Side-chain swaps in a minibinder against a tetracyclin repressor-like protein

A glutamate on one of the target's helices is the landmark of this site, taking hydrogen bonds from the binder just where a loop turns into the binder's second helix. The target is a bacterial tetracyclin repressor-like C-terminal domain-containing protein, and its partner is an 86-residue minibinder. Nothing here was measured: structures and outcomes alike are computed predictions.

Target sequence: MGRKIAFNYDRALDKATSLFWKTGYAGTGLRDLLKVMDIGEGSFYNTLKSKKNLYLMCLQRYEEKEIHARMHALASAPTAALGIRAFFLRVLDRLDHPNIPSRLCMIAAMASKEVLSEPDLRKRAKKGLEDVRALLRERLVRDRDEGILPSSLDPSIVASIITTYLQGLWRMALVEYDRPSFEQQIDVFLSGLGL

Starting binder: MKRELREELKELLILVIRLLKELARLEGELKSPTIKMWKRHSEWSLEYLENTDEEDDGFTEDELEEEIERARFMAKDVRRNIERAR

This is the structural model for those sequences.
């Protein structure tokens, strides 16, 4: 029951996660999910209950596989400035990978009419955005309190600005991505914030 | 070399998790978003390493060395928080 069964579910969840990441919540049909997960419809309903529940599980899987690494880079760097830059570098490194399902972060993709019209999904989207903002804010507060950043810096506003920029960066990357251009834009942006 | 780095990382993650349990005991709950992220990451990473080997874990040696450095930083910072909570 334990690790061996969890491992099999992990592979099926990875396949479903990739499909949702590629085609979105509304754009992903149950038939295609069953096919990539290699499970029957009866097994799906007995175990996973609904497409929405599966999507929530896949969002958590995406967070664990894709988001946590860049969040950890931010959290564990010696300064907020270095951590924020490390965070963005990991974002760009993933965008460079030729086989990612989409250049749009799966949490960022939740900002759509179909997803946000569902209260549970809206709440999940809000949580994903707040997790990033809260970590940014704490790093900025720490460095300001330690004198590394100016006492005049507003950590809440700066964290919100960075979060907003990140959303725009992914939307632009979905349309047209150029690593050297994005690196330069990030550097100018962060330098303008005093980072 | 990679196998040795994996074992060092596992030992450090176990240490970090133990320190985090002590901090939670002293403070009642972990409040810092940073420390909560460290707990989540450490528990996941340890489980991942325990369920893979060096051939299929997806890490380079450089990536493992980076994770080791980060784990050392986490342990050091959590110890500092424990001292403050005592």
């Amino acid at each position: 029951m334990g690790r061996k069964i969890a491992f099999n579910y992990d592979r099926a969840l990875d396949k479903a996660t990739s499909l949702f990441w590629k085609t979105g919540y509304a754009g992903t049909g149950l038939r295609d999910l069953l096919k990539v997960m290699d499970i029957g419809e009866g097994s799906f309903y007995n175990t996973l209950k609904s497409k929405k529940n599966l999507y929530l599980m896949c969002l958590q899987r995406y967070e664990e596989k894709e988001i946590h690494a860049r969040m950890h880079a931010l959290a564990s760097a010696p300064t907020a400035a270095l951590g924020i830059r490390a965070f963005f570098l990991r974002v760009l490194d993933r965008l460079d990978h030729p086989n990612i399902p989409s250049r749009l972060c799966m949490i960022a993709a939740m900002a759509s009419k179909e997803v946000l019209s569902e209260p549970d999904l809206r709440k999940r989207a809000k949580k994903g955005l707040e997790d990033v903002r809260a970590l940014l804010r704490e790093r900025l507060v720490r460095d300001r309190d330690e004198g590394i950043l100016p006492s005049s810096l507003d950590p809440s506003i700066v964290a919100s600005i960075i979060t907003t920029y990140l959303q725009g960066l992914w939307r632009m990357a979905l349309v047209e991505y150029d690593r050297p251009s994005f690196e330069q834009q990030i550097d100018v942006f962060l330098s303008g914030l005093g980072l | 070399m990679k196998r040795e780095l994996r074992e060092e990382l596992k030992e450090l993650l176990i240490l970090v998790i133990r320190l985090l349990k002590e901090l939670a005991r002293l403070e009642g709950e972990l409040k810092s978003p940073t420390i909560k992220m460290w707990k989540r990451h450490s528990e996941w990473s340890l489980e991942y390493l325990e369920n893979t080997d060096e051939e299929d874990d997806g890490f380079t040696e450089d990536e493992l060395e980076e994770e080791i450095e980060r784990a050392r930083f986490m342990a050091k910072d959590v110890r500092r928080n424990i001292e403050r909570a005592r």

That glutamate is target Glu138. Binder Ser32 and Thr34 hydrogen-bond to it, and Pro33 rests against it. Along the second helix, binder Thr34, Met37, Trp38, Arg40 and His41 cover a helical stretch of the target made of His68, Met71, His72 and Ala75. From the third helix, binder Arg70 and Phe73 meet target Ser76, while Met74 meets His72. Each mutant is compared with the baseline, the best design up to that point.

With Arg40Glu applied, predicted binding to the target is reduced. The arginine lies against target His68, whereas the glutamate mutant has no reliable placement on the target. This spot may prefer a long, positive side chain, though there are no new contacts to check that against. Arg40 stays.

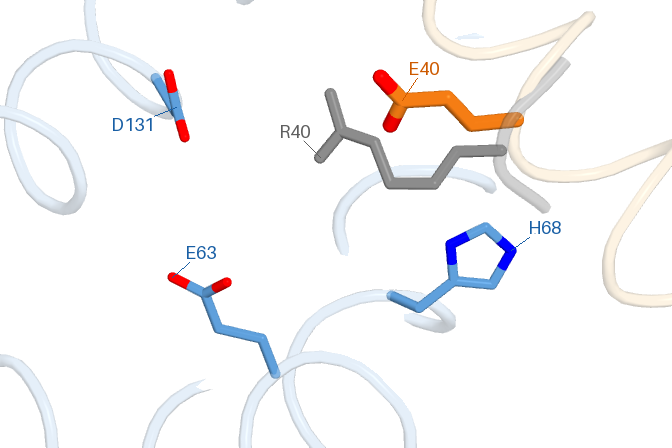
Arg40Glu beside target Glu63, His68 and Asp131, with the old side chain in gray, the new one in orange and target residues in blue. Here and below, any dashes link polar atoms that lie close in one sampled model; the text counts only contacts that most of the models share.

Introduced into this binder, Met37Asn is a predicted setback for binding. The methionine lies across target His68 and Met71, and with asparagine the binder's position becomes uncertain. A short polar amide is probably a poor substitute for a flexible, greasy chain on that surface, and the swap is dropped.

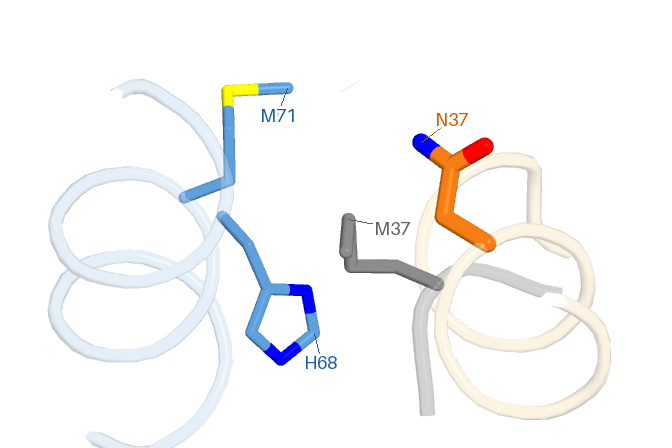
Met37Asn with target His68 and Met71.

The Trp38Tyr mutant's modelled binding far outperforms the baseline. Tryptophan simply leans on target Ala75. Tyrosine keeps that contact, extends it to Ser76 and hydrogen-bonds to the Ala75 backbone. The smaller ring with its hydroxyl seems to suit a surface where small side chains leave the main chain accessible. This mutant becomes the baseline.

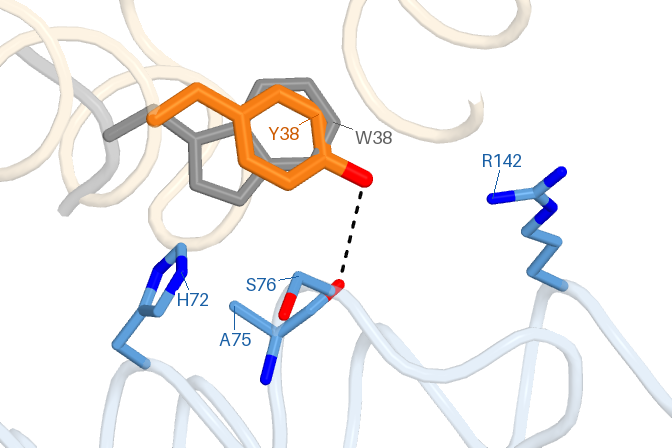
Trp38Tyr with target His72, Ala75, Ser76 and Arg142.

If the binder takes on Asn81Arg, its engagement with the target is expected to be greatly enhanced. The asparagine, in the third helix, has no lasting contact, and the arginine comes near target Arg142, a pairing of like charges that hardly explains a gain. But the whole binder moves. Its Arg40 now lies against target Glu64, though also near Lys127, and its His41 hydrogen-bonds to Glu64. Meanwhile binder Thr34 and Met37 leave target Ala75, and Tyr38 gives up its hydrogen bond there. The benefit plausibly comes from this new seating. The baseline now carries both Tyr38 and Arg81.

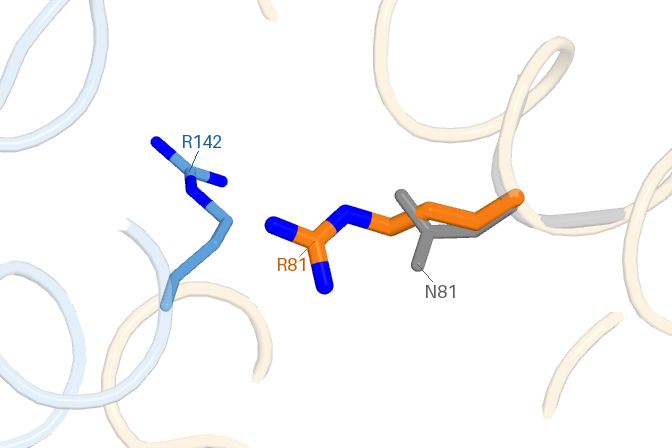
Asn81Arg with target Arg142, the old binder laid onto the new pose.

Here's what Pro33Met does to this binder: it sharply lowers predicted affinity. At the start of the second helix, proline nestles against target Ala134, Leu135 and Glu138. Methionine keeps Leu135, reaches Met71 and Asp131, and makes a backbone hydrogen bond to Glu138. The binder shifts, however, with Tyr38 returning to target Ala75 and His41 letting go of target Glu64. The extra reach apparently comes at the expense of the overall fit, so proline is kept.

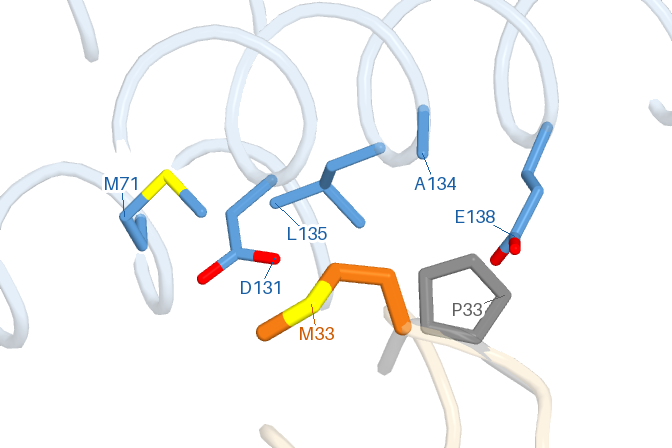
Pro33Met with target Met71, Asp131, Ala134, Leu135 and Glu138.

The complex with the binder bearing Phe73Tyr is predicted to be much looser than with the baseline. Phenylalanine sits on target His72 and Ser76. Tyrosine leaves His72, lies along Ser76, Ala77 and Pro78, and hydrogen-bonds to Arg142. Satisfying that hydroxyl may pull the binder out of place, since its Met37 and Tyr38 move back onto target Ala75 and its His41 loses Glu64. Phe73 remains.

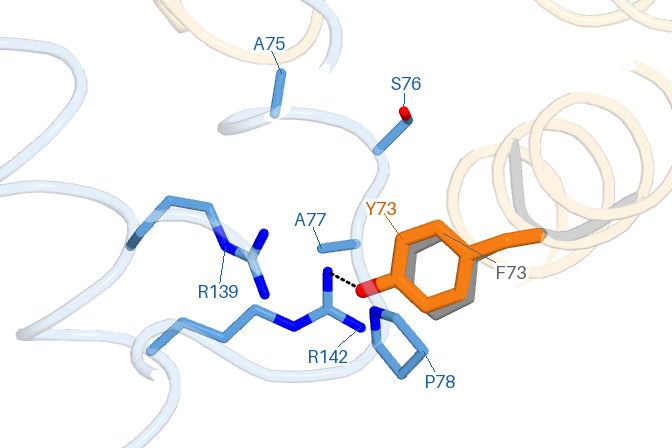
Phe73Tyr with target Ser76, Ala77, Pro78 and Arg142, the old binder laid onto the new pose.

With Asn51Glu applied, computed binding is greatly reduced. The asparagine, at the far end of the second helix, touches target Arg3 in a loop. Glutamate looks like a natural partner for arginine, yet it holds no lasting contact. The binder shifts, its Met37 coming off target His68 and its Arg40 off Glu64. A nearby opposite charge does not guarantee a salt bridge, and the swap is discarded.

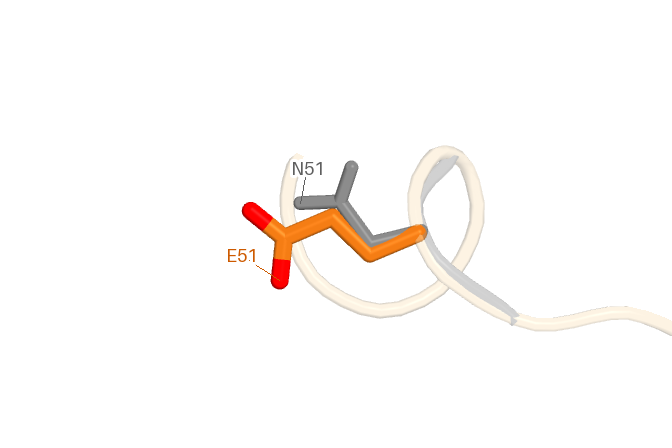
Asn51Glu, with the old binder laid onto the new pose.

Introduced into the third helix, Glu66His is a large setback for predicted binding. The glutamate only grazes target Arg90, and histidine finds no steady partner. Binder Phe73 picks up target Ala75, while Arg70 loses a backbone hydrogen bond with target His72. Removing a negative charge near Arg90 could matter, but these small changes do not account for the size of the drop. Glu66 stays.

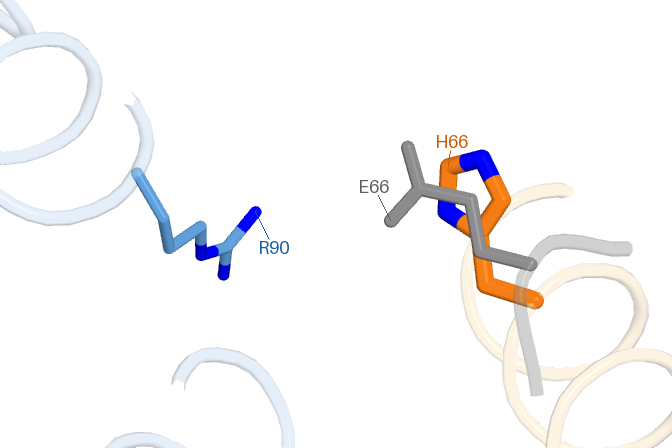
Glu66His with target Arg90.

The Glu50Lys mutant's modelled binding roughly parallels the baseline. Neither side chain at this second-helix position keeps in touch with the target, which is presumably why a full charge reversal is tolerated. The baseline is left as it is.

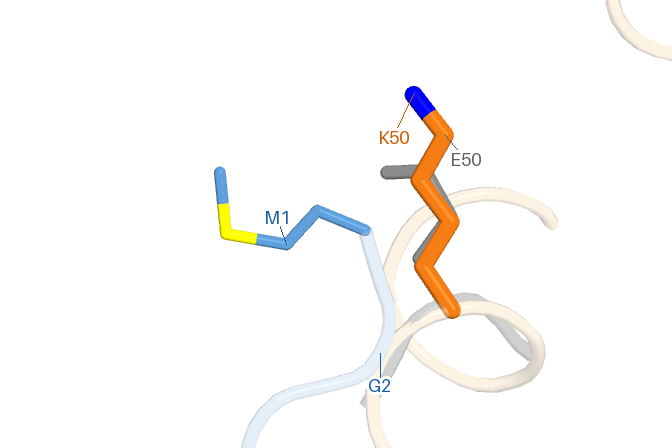
Glu50Lys with target Met1 and Gly2.

If the binder takes on Tyr48Pro, its engagement is expected to be severely impaired. The tyrosine lies against target Asp10 and Arg61 and hydrogen-bonds to Asp14 and Lys65. The proline mutant cannot be placed with any confidence. Proline removes both the aromatic ring and the hydroxyl and may also kink the second helix, effects this mutant cannot separate. Tyr48 is retained.

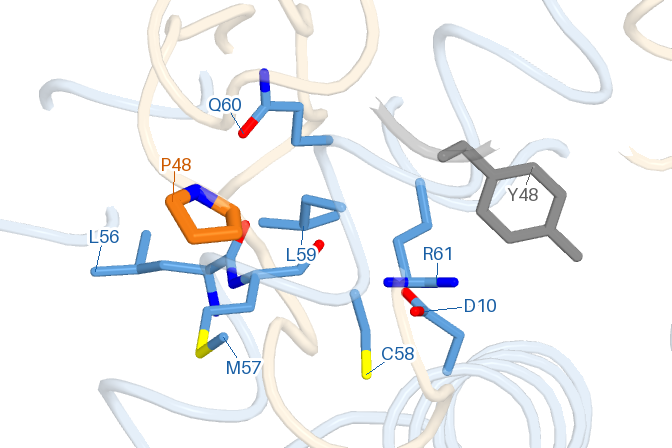
Tyr48Pro laid onto the earlier design's pose, with target residues including Asp10, Gln60 and Arg61.

Here's what Pro33Ser does: it lowers computed affinity by a wide margin. Serine still touches target Leu135 and makes a backbone hydrogen bond to Glu138, but lacks proline's packing against Ala134 and Glu138. The binder moves, breaking the salt bridge between its Arg40 and target Glu64. Since a long greasy residue and a small polar one both fare badly, proline's compact, rigid ring is probably what counts, and it stays.

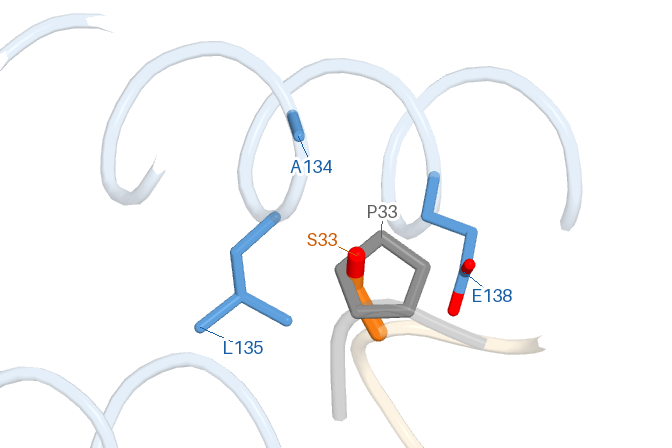
Pro33Ser with target Ala134, Leu135 and Glu138.

The complex formed with the Phe73Met binder is predicted to be far looser than with the baseline. The ring that covers target His72 and Ser76 is gone, and no dependable pose emerges. Taken with the tyrosine result, this suggests a need for a flat, wholly nonpolar ring, so phenylalanine is kept.

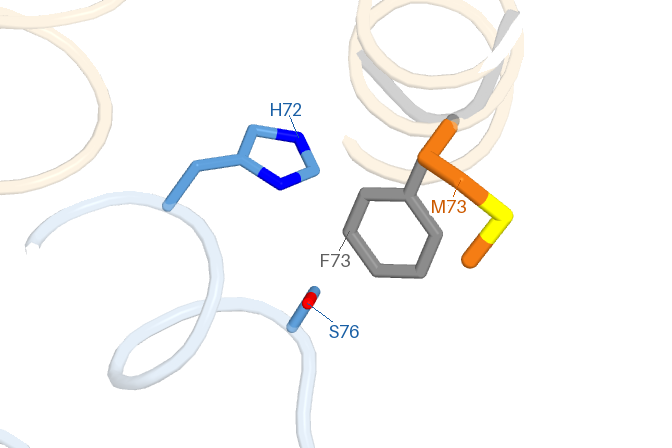
Phe73Met laid onto the earlier design's pose, with target His72 and Ser76.

With Arg40Ala applied, predicted binding falls steeply. In the baseline's seating, the arginine forms salt bridges with target Glu64 and Asp131. Alanine reaches neither, and as the binder shifts, its His41 also parts from target Glu64 and His68. Like the earlier glutamate swap, this points to a long positive side chain here, despite the nearby target Lys127. Arg40 stays.

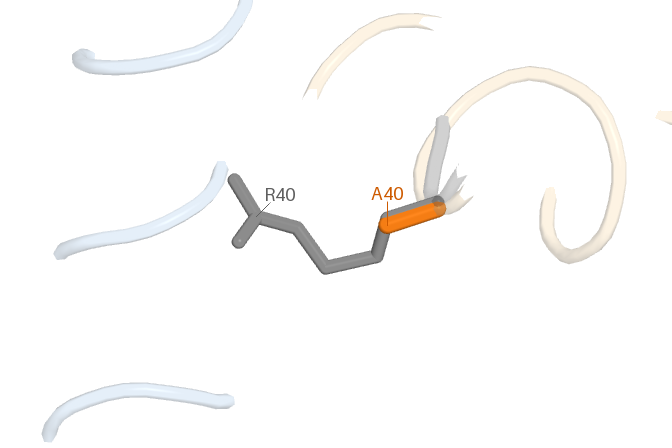
Arg40Ala, with the old binder laid onto the new pose.

Introduced into the second helix, Ser45Leu is a major setback for modelled binding. Neither residue makes lasting contact with the target, so there is no direct explanation. The added bulk may act indirectly, since the binder slides toward target Ala75, its Arg40 no longer lies against Glu64, and its His41 loses the hydrogen bond there. Serine is kept.

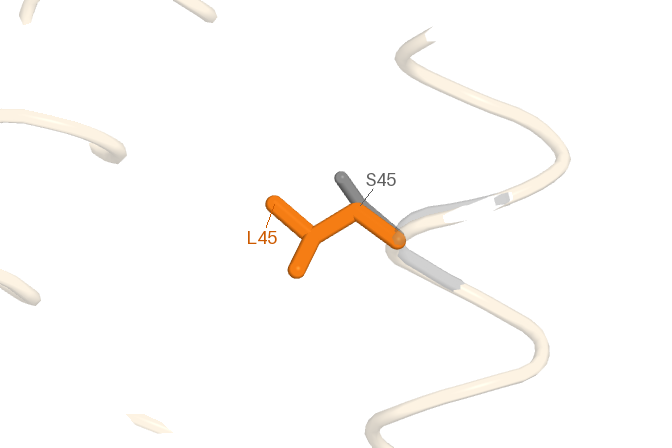
Ser45Leu, with the old binder laid onto the new pose.

The Ser32Arg mutant's predicted binding falls far short of the baseline. This loop serine hydrogen-bonds to target Glu138, and arginine instead lies along that glutamate and forms a salt bridge. Locally that looks attractive, but making room for the longer chain seems to displace the binder, whose Met37 loses target His68 and whose Arg40 loses its bridge to Glu64. The swap is not carried forward.

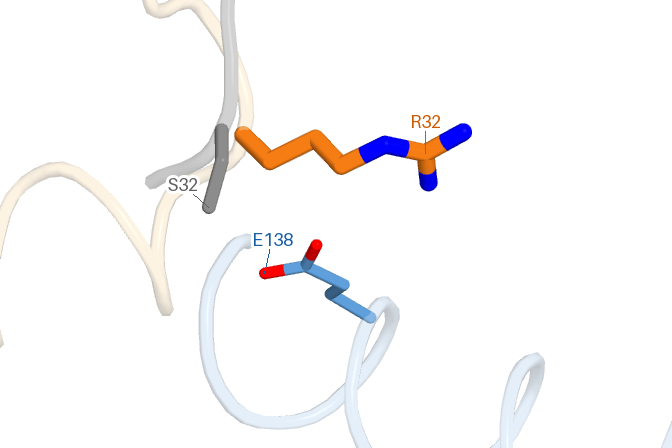
Ser32Arg with target Glu138.

If the binder takes on Arg70Met, its engagement is expected to be impaired. The arginine rests on target Ala69 and His72, with a backbone hydrogen bond to His72, close to the positive Arg90. Methionine removes that charge pairing, keeps the packing and adds His68. However, the hydrogen bond disappears and binder Arg40 no longer lies against target Glu64, losses that may outweigh the gains. Arg70 remains.

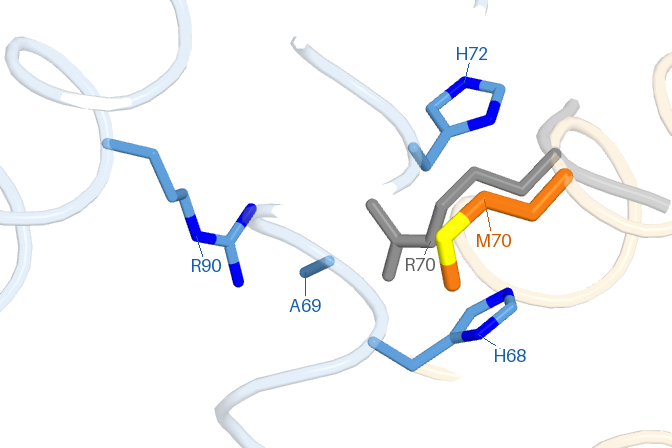
Arg70Met with target His68, Ala69, His72 and Arg90.

The best design overall is the starting binder with Trp38Tyr and Asn81Arg. It is predicted to bind far better than the start, through a confidently modelled interface.

Final binder: MKRELREELKELLILVIRLLKELARLEGELKSPTIKMYKRHSEWSLEYLENTDEEDDGFTEDELEEEIERARFMAKDVRRRIERAR

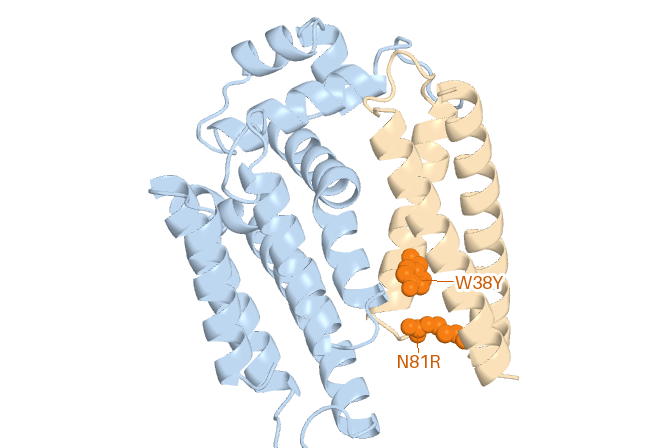
The whole final complex, with the target in pale blue, the binder in pale orange and the side chains changed by Trp38Tyr and Asn81Arg as orange spheres.

Against this target, the predictions favor a binder whose second helix is held along its length. At one end, a small Ser32 and a rigid Pro33 join Thr34 around target Glu138. In the middle, a greasy Met37 covers target His68, Met71 and His72, while a positive Arg40 bridges Glu64 and Asp131, with binder His41 also bonding to Glu64. Farther on, the aromatic Trp44, never swapped, and Tyr48 lie by target Arg61 and Lys65. In the third helix, the predictions prefer Arg70 and an unsubstituted Phe73 ring against target His72. They also favor Tyr38 and Arg81, although Tyr38 has no steady contact in the final pose and Arg81 seems to act through the seating.

The swaps to avoid are those that put proline at binder position 48, strip the charge from position 40 or 66, add bulk at 45 or an acid at 51, or buy a local contact by moving the whole binder. Mutants that drift back toward target Ala75 and loosen their contacts with Glu64 are consistently predicted to bind much less well.